User: What is the target, and where does the binder sit?

Reply: It is a CN hydrolase domain-containing protein from Chytridiomycetes, possibly just one domain of it. The site is a largely hydrophobic surface of strands, bordered by loops. All structures and outcomes here are computed predictions, unverified by experiment.

User: The target sequence is: MAALVGARNFRLALVQLLVTASKETNLQNARRKILEASQNGANVVVLPECFNSPYGTKYFPEYAEKVPGGPSTTALSRMAQDANVWLIGGSIPELSVTDTTKYYNTCTIYSPTGELAATHRKL

The starting design, a 64-residue minibinder, is: MSALEFLQSLLKNLKKQLKNGEFEDEYEKEQAKQVIKLAKEMIPDLKKKKKKGGGGGDDDFDVE

Modelled complex:
């Protein structure tokens, strides 16, 4: 028994979302599911890839955001904090801050305090 | 707990659940496989940042 090292008991919620063209609707739906999962005892919540844009790279110019500092990452940070969960925030289109013609498909991870703990550009 | 420790634990947990057939929903099974793939991609990068980032102290991510 490792009494001095905390047990990592994951209660994992894998969220399913119907993605719409509206970022606001997608974020509202994600928030509802994240909070619901936390209320049901989850301490890790996972959103699907491309949860806040239609699938396909042709939509990246319209939907891309700064990471961090864009609306999705700001909202997801708040959701992780409010729900007190580790949140794997799926992926979102990211606009490069140094070359505005470059886009990435970027995964974000948030701690239960709302900290953006990691990012990963899949491309 | 760090993002590295979190992802390592999550990867181990998800692999066990997948091996044991604990995902009856095909959507959840596919989502779990995508998270496993993500963790496998991120863990090496986080280990590299841990080795190089000893001087910085902050875990701010780099967009570039």

What happens when binder Glu41 goes to Thr?

Reply: Glu41, in the second helix, lies against target His120 and hydrogen-bonds to it. Predicted binding is essentially unchanged, so the starting design remains the running best. Thr keeps the touch but loses the hydrogen bond, which suggests that bond is dispensable.

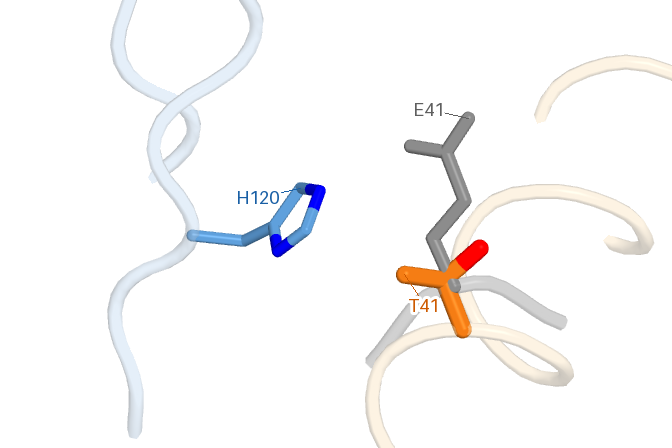
Binder Glu41 to Thr beside target His120, with the old side chain gray, the new one orange and target residues blue. In every panel, a dashed line is a polar contact in that particular model; the text goes by what most predictions agree on, which may be fewer bonds.

User: And binder Val63 to Leu?

Reply: Val63 is in the tail and makes no lasting contact with the target. The variant ranks about level and is set aside. Leu finds no steady partner either.

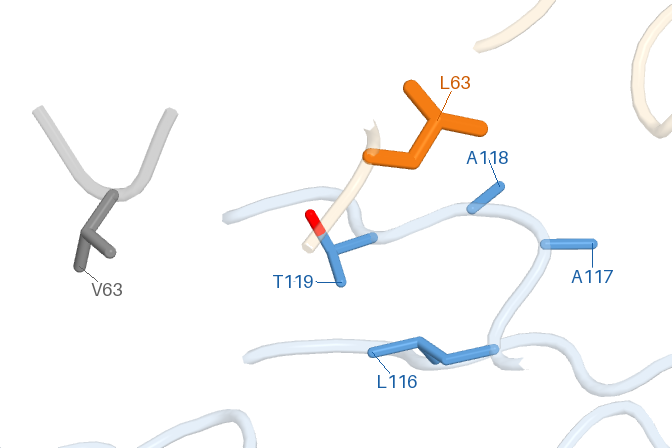
Binder Val63 to Leu near target Leu116, Ala117, Ala118 and Thr119, with the old binder laid onto the new pose.

User: What about binder Leu38 to Glu?

Reply: Leu38, in the second helix, rests on target Cys107 and His120. The calculation shows no real preference, and Leu stays. Glu trades those contacts for a salt bridge with target Lys122 but sits near the like charge of target Glu49, to which binder Gln34 now hydrogen-bonds. The gains and losses may cancel.

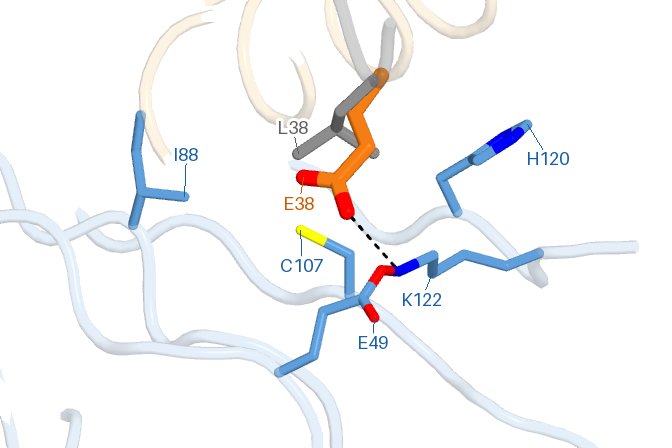
Binder Leu38 to Glu among target Glu49, Ile88, Cys107, His120 and Lys122.

User: Suppose binder Lys12 goes to Ile and Asp45 to Glu together.

Reply: Lys12, in the first helix, has no steady target partner, while Asp45, in the second, only grazes target His120. Predicted affinity increases, making this the running best. The pose shifts and Glu45 hydrogen-bonds to His120, while Ile12 stays out of contact. Glu's extra reach is a plausible reason, but neither mutation is tested alone.

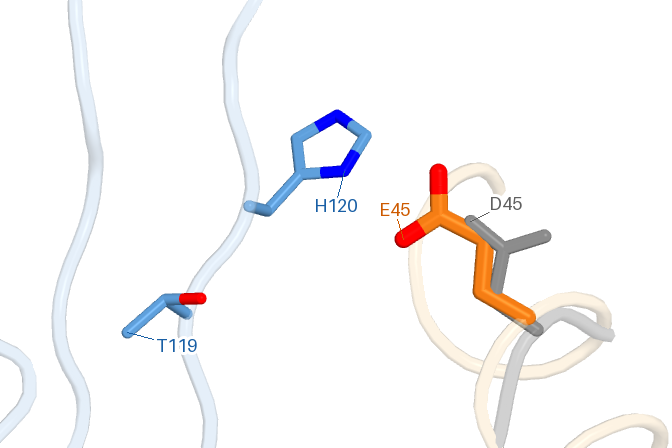
Binder Asp45 to Glu beside target Thr119 and His120.

User: How does binder Asn13 to Gln fare?

Reply: Asn13, in the first helix, touches target Ala7 and Phe10 and hydrogen-bonds to the Ala7 backbone. The variant comes out ahead in the prediction and becomes the running best. Gln lies against target Asn9 and Phe10 and bonds to the Phe10 backbone instead, although binder Leu14 loses contact with target Leu12. The longer amide probably fits this loop better.

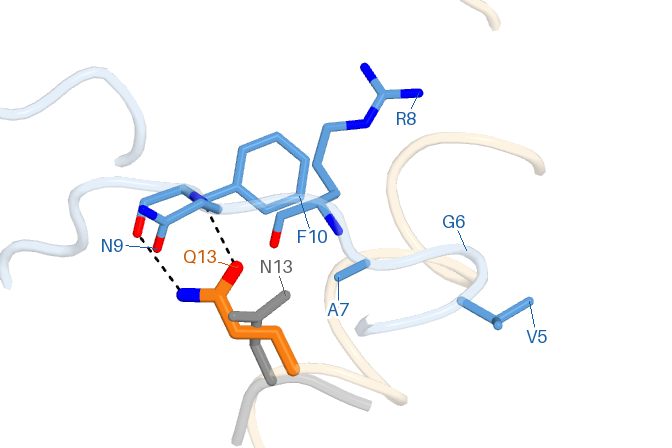
Binder Asn13 to Gln along the target stretch from Val5 to Phe10.

User: And binder Glu28 to Asp?

Reply: Glu28, in the second helix, leans on target Leu14. Predicted binding holds about steady, so Glu is retained. Asp reaches the same leucine, suggesting that the extra length matters little.

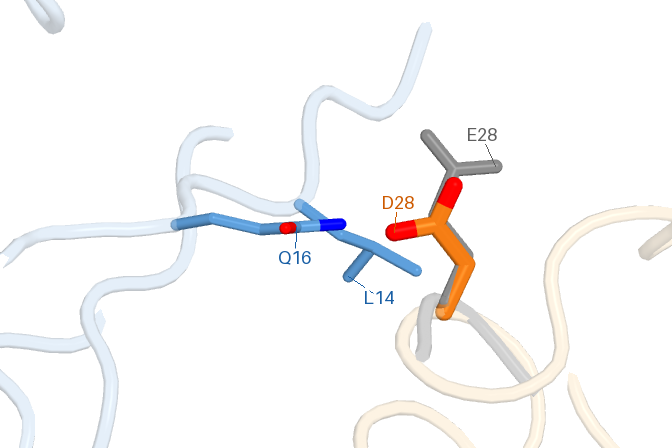
Binder Glu28 to Asp near target Leu14 and Gln16.

User: What about binder Phe6 to Tyr with Glu45 to Asn?

Reply: Phe6, in the first helix, nestles among target Phe10, Val44, Trp86, Ile88 and Ile109, and Glu45 hydrogen-bonds to target His120. The pair is strongly disfavored by the calculation and dropped. The model cannot place this binder reliably, so its contacts are unknown. Burying a hydroxyl in a hydrophobic pocket could be costly, and Asn may fall short of His120, but the effects cannot be separated.

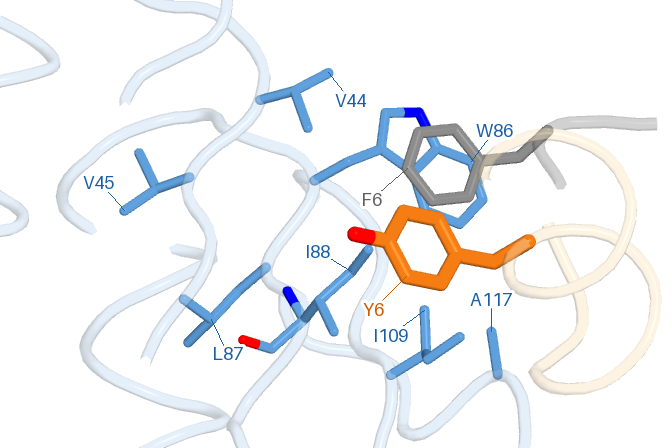
Binder Phe6 to Tyr, laid onto the earlier design's pose, among target residues including Val44, Trp86, Ile88 and Ile109.

User: What does binder Lys49 to Glu do?

Reply: Lys49, in the second helix, has no regular contact with the target. The ranking hardly moves, and Lys stays. Glu is also out of contact, though binder Glu41 gains a touch on target His120. The charge is probably too distant to matter.

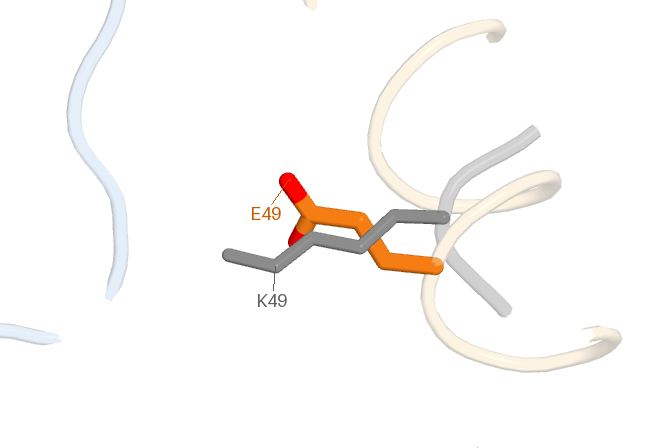
Binder Lys49 to Glu, with no target residue close enough to be drawn.

User: And binder Ala3 to Lys?

Reply: Ala3, early in the first helix, sits against target Ala117. Predicted affinity decreases, so Ala is kept. Lys adds contact with target Trp86 and a hydrogen bond to the Ala117 backbone, but the pose shifts and binder Phe6 loses target Ile109. A long side chain here may unseat the phenylalanine.

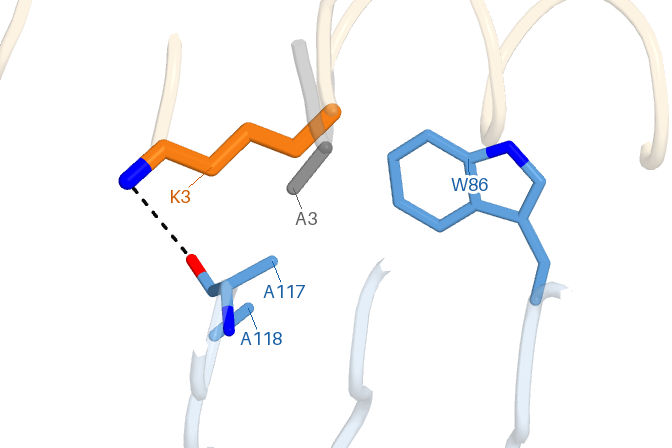
Binder Ala3 to Lys beside target Trp86, Ala117 and Ala118.

User: How about binder Leu7 to Pro with Glu45 to Leu?

Reply: Leu7, in the first helix, touches target Ile109, and Glu45 has its hydrogen bond to target His120. This variant ranks far lower and is discarded. No dependable binding position emerges. Proline may disrupt the helix, and a leucine side chain cannot hydrogen-bond, so either or both could be responsible.

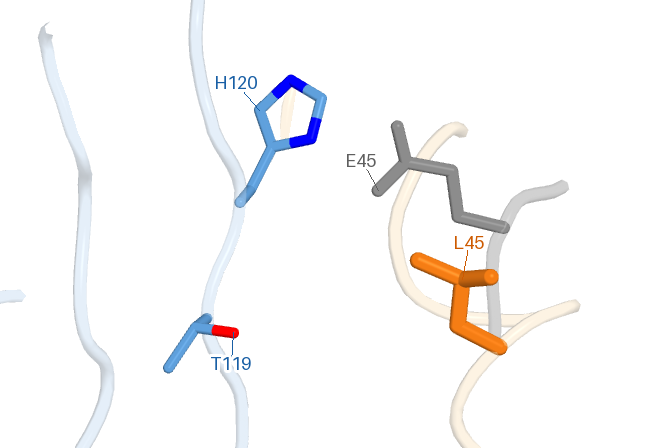
Binder Glu45 to Leu near target Thr119 and His120.

User: What happens with binder Ala32 to Pro?

Reply: Ala32, in the second helix, just brushes target Leu14. The variant comes out behind in the prediction and is not adopted. Pro presses on that leucine, but binder Glu28 loses contact with it. Proline lacks the backbone hydrogen that would bond to the preceding turn, so it probably distorts the helix.

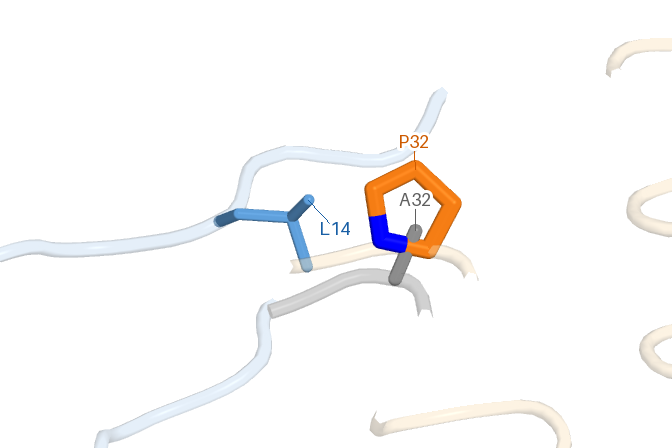
Binder Ala32 to Pro next to target Leu14.

User: And binder Gln31 to Val?

Reply: Gln31, also in the second helix, touches target Leu14 and Val46 and hydrogen-bonds to the backbone of target Val15 and Val46. Predicted binding is reduced, and Gln stays. The pose shifts, with Val contacting only Leu14. A short, nonpolar side chain likely leaves the exposed strand backbone without a partner.

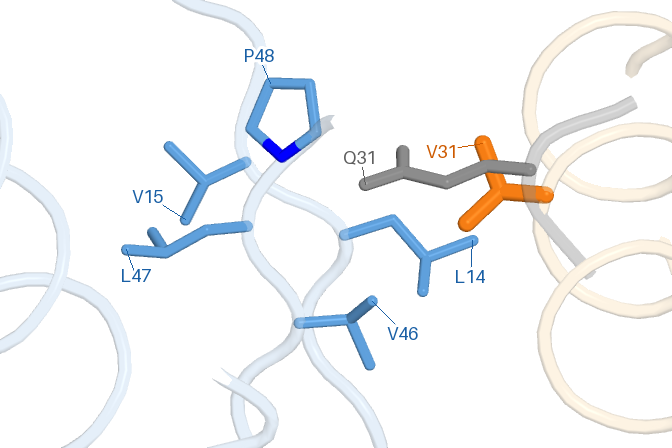
Binder Gln31 to Val among target Leu14, Val15, Val46, Leu47 and Pro48.

User: What about binder Gln13 to Ile?

Reply: Gln13 lies against target Asn9 and Phe10, hydrogen-bonding to the Phe10 backbone. The mutation is disfavored by the calculation and left behind. In a shifted pose, Ile touches target Val5 and Phe10, and binder Leu14 regains target Leu12. These hydrophobic contacts apparently cannot replace a backbone hydrogen bond, which both Asn and Gln supply.

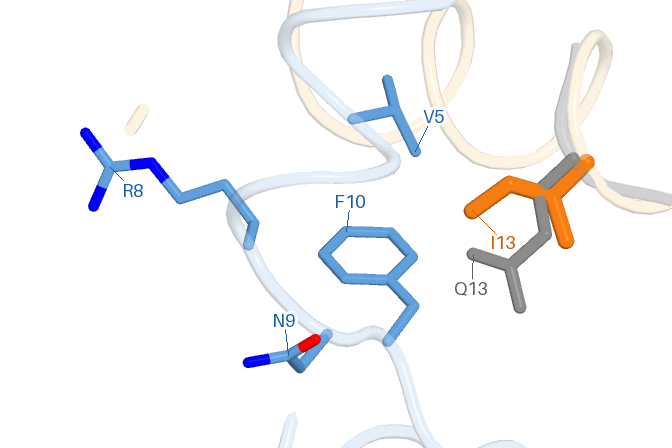
Binder Gln13 to Ile near target Val5, Arg8, Asn9 and Phe10.

User: Suppose binder Ala3 goes to Trp and Ser9 to Ile.

Reply: Both are in the first helix, Ala3 against target Ala117 and Ser9 against target Phe10. Predicted affinity decreases sharply, and neither is kept. Trp spreads over target Trp86, Ala117 and Ala118, Ile touches target Arg8 and Phe10, and binder Glu41 gains contact with target His120. Yet binder Phe6 loses target Ile109, as it does with Lys3. That hints at crowding at position 3, though Ile9 may contribute.

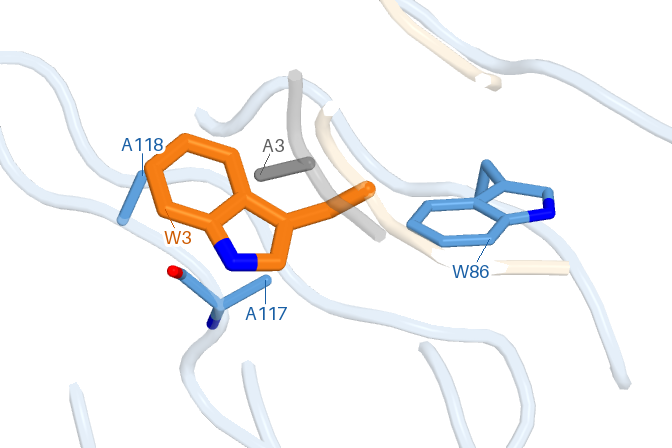
Binder Ala3 to Trp beside target Trp86, Ala117 and Ala118.

User: How does binder Gln34 to Lys fare?

Reply: Gln34, in the second helix, makes only glancing contact with target Glu49. Predicted binding is improved, and this becomes the running best. Lys also just skims Glu49, so the contacts do not explain the gain. Attraction between opposite charges is one possibility.

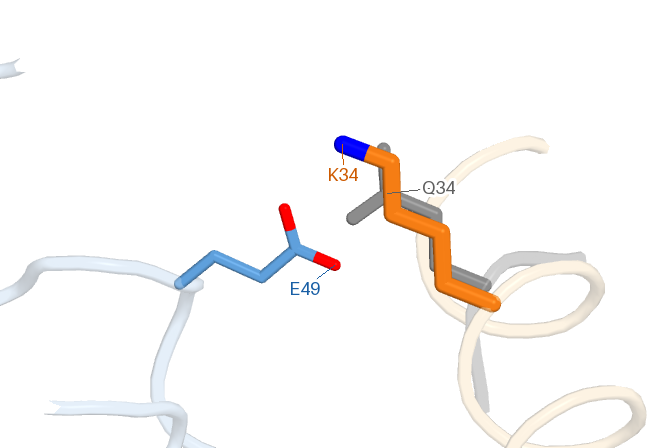
Binder Gln34 to Lys near target Glu49.

User: And binder Lys16 to Glu?

Reply: Lys16, in the first helix, has no persistent target contact. The variant is about even in the prediction and is not carried forward. Glu16 lies against target Arg8 and forms a salt bridge with it, and binder Glu22 pairs with Arg8 too. Such bridges may add little because water competes for the charges.

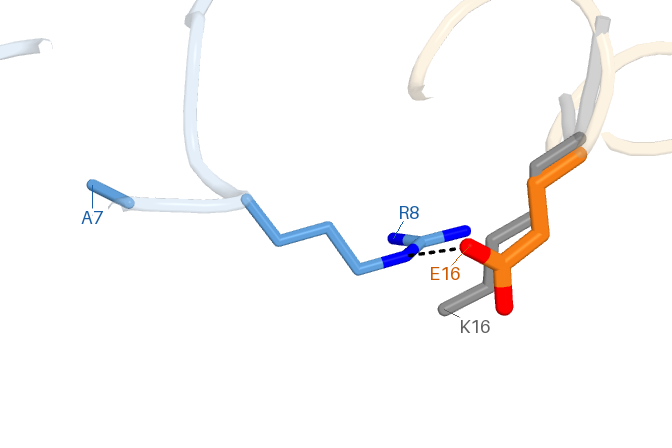
Binder Lys16 to Glu near target Ala7 and Arg8.

User: What about binder Gln31 to Phe with Met42 to Leu?

Reply: In the running best, Gln31 touches target Leu14 and Pro48, while Met42, further along the second helix, spans target Ile109, Ala118 and His120. The variant ranks much lower and is set aside. Phe adds target Val46 and Leu47, and binder Met1 reaches target Arg8. However, binder Leu42 and Phe6 both miss target Ile109, binder Phe23 loses target Leu14, and binder Tyr27 loses its hydrogen bond to the target Val15 backbone. The bulky ring, the shorter leucine or both may disturb the fit.

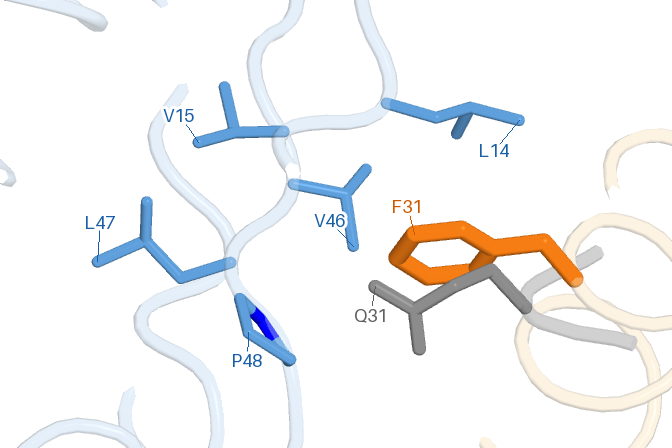
Binder Gln31 to Phe among target Leu14, Val15, Val46, Leu47 and Pro48.

User: Which design is best overall?

Reply: The one combining Lys12 to Ile, Asn13 to Gln, Gln34 to Lys and Asp45 to Glu. It ranks far higher than the start, and its interface is predicted with confidence.

Its sequence is: MSALEFLQSLLIQLKKQLKNGEFEDEYEKEQAKKVIKLAKEMIPELKKKKKKGGGGGDDDFDVE

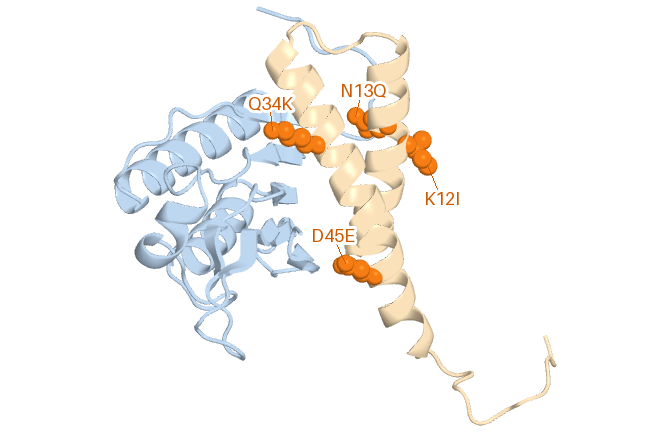
The whole final complex, with the target pale blue, the binder pale orange and side chains that differ from the start as orange spheres.

User: So what does this target want from a binder?

Reply: The predictions favor a hydrophobic center with polar side chains around it. Binder Phe6 fills the pocket around target Trp86, Ile88 and Ile109. Binder Leu7 and Met42 also cover Ile109, binder Leu10 meets target Phe10, and binder Val35 meets target Val46. None of these is tested alone, so their importance is inferred mainly from the structure.

Single mutations favor a small Ala at binder position 3, Gln at 13 to bond with the target Phe10 backbone, Gln over Val at 31, and Lys at 34 near target Glu49. Glu at binder position 45 reaches target His120, though its predicted benefit is seen only alongside Ile12. Binder positions 16, 28, 38, 41, 49 and 63 tolerate the substitutions tried.

The predictions argue against proline within the helices, bulk at binder position 3, and hydrophobic replacements for binder Gln13 or Gln31. Added contacts do not ensure better predicted binding, and every variant that loses the contact between binder Phe6 and target Ile109 ranks lower.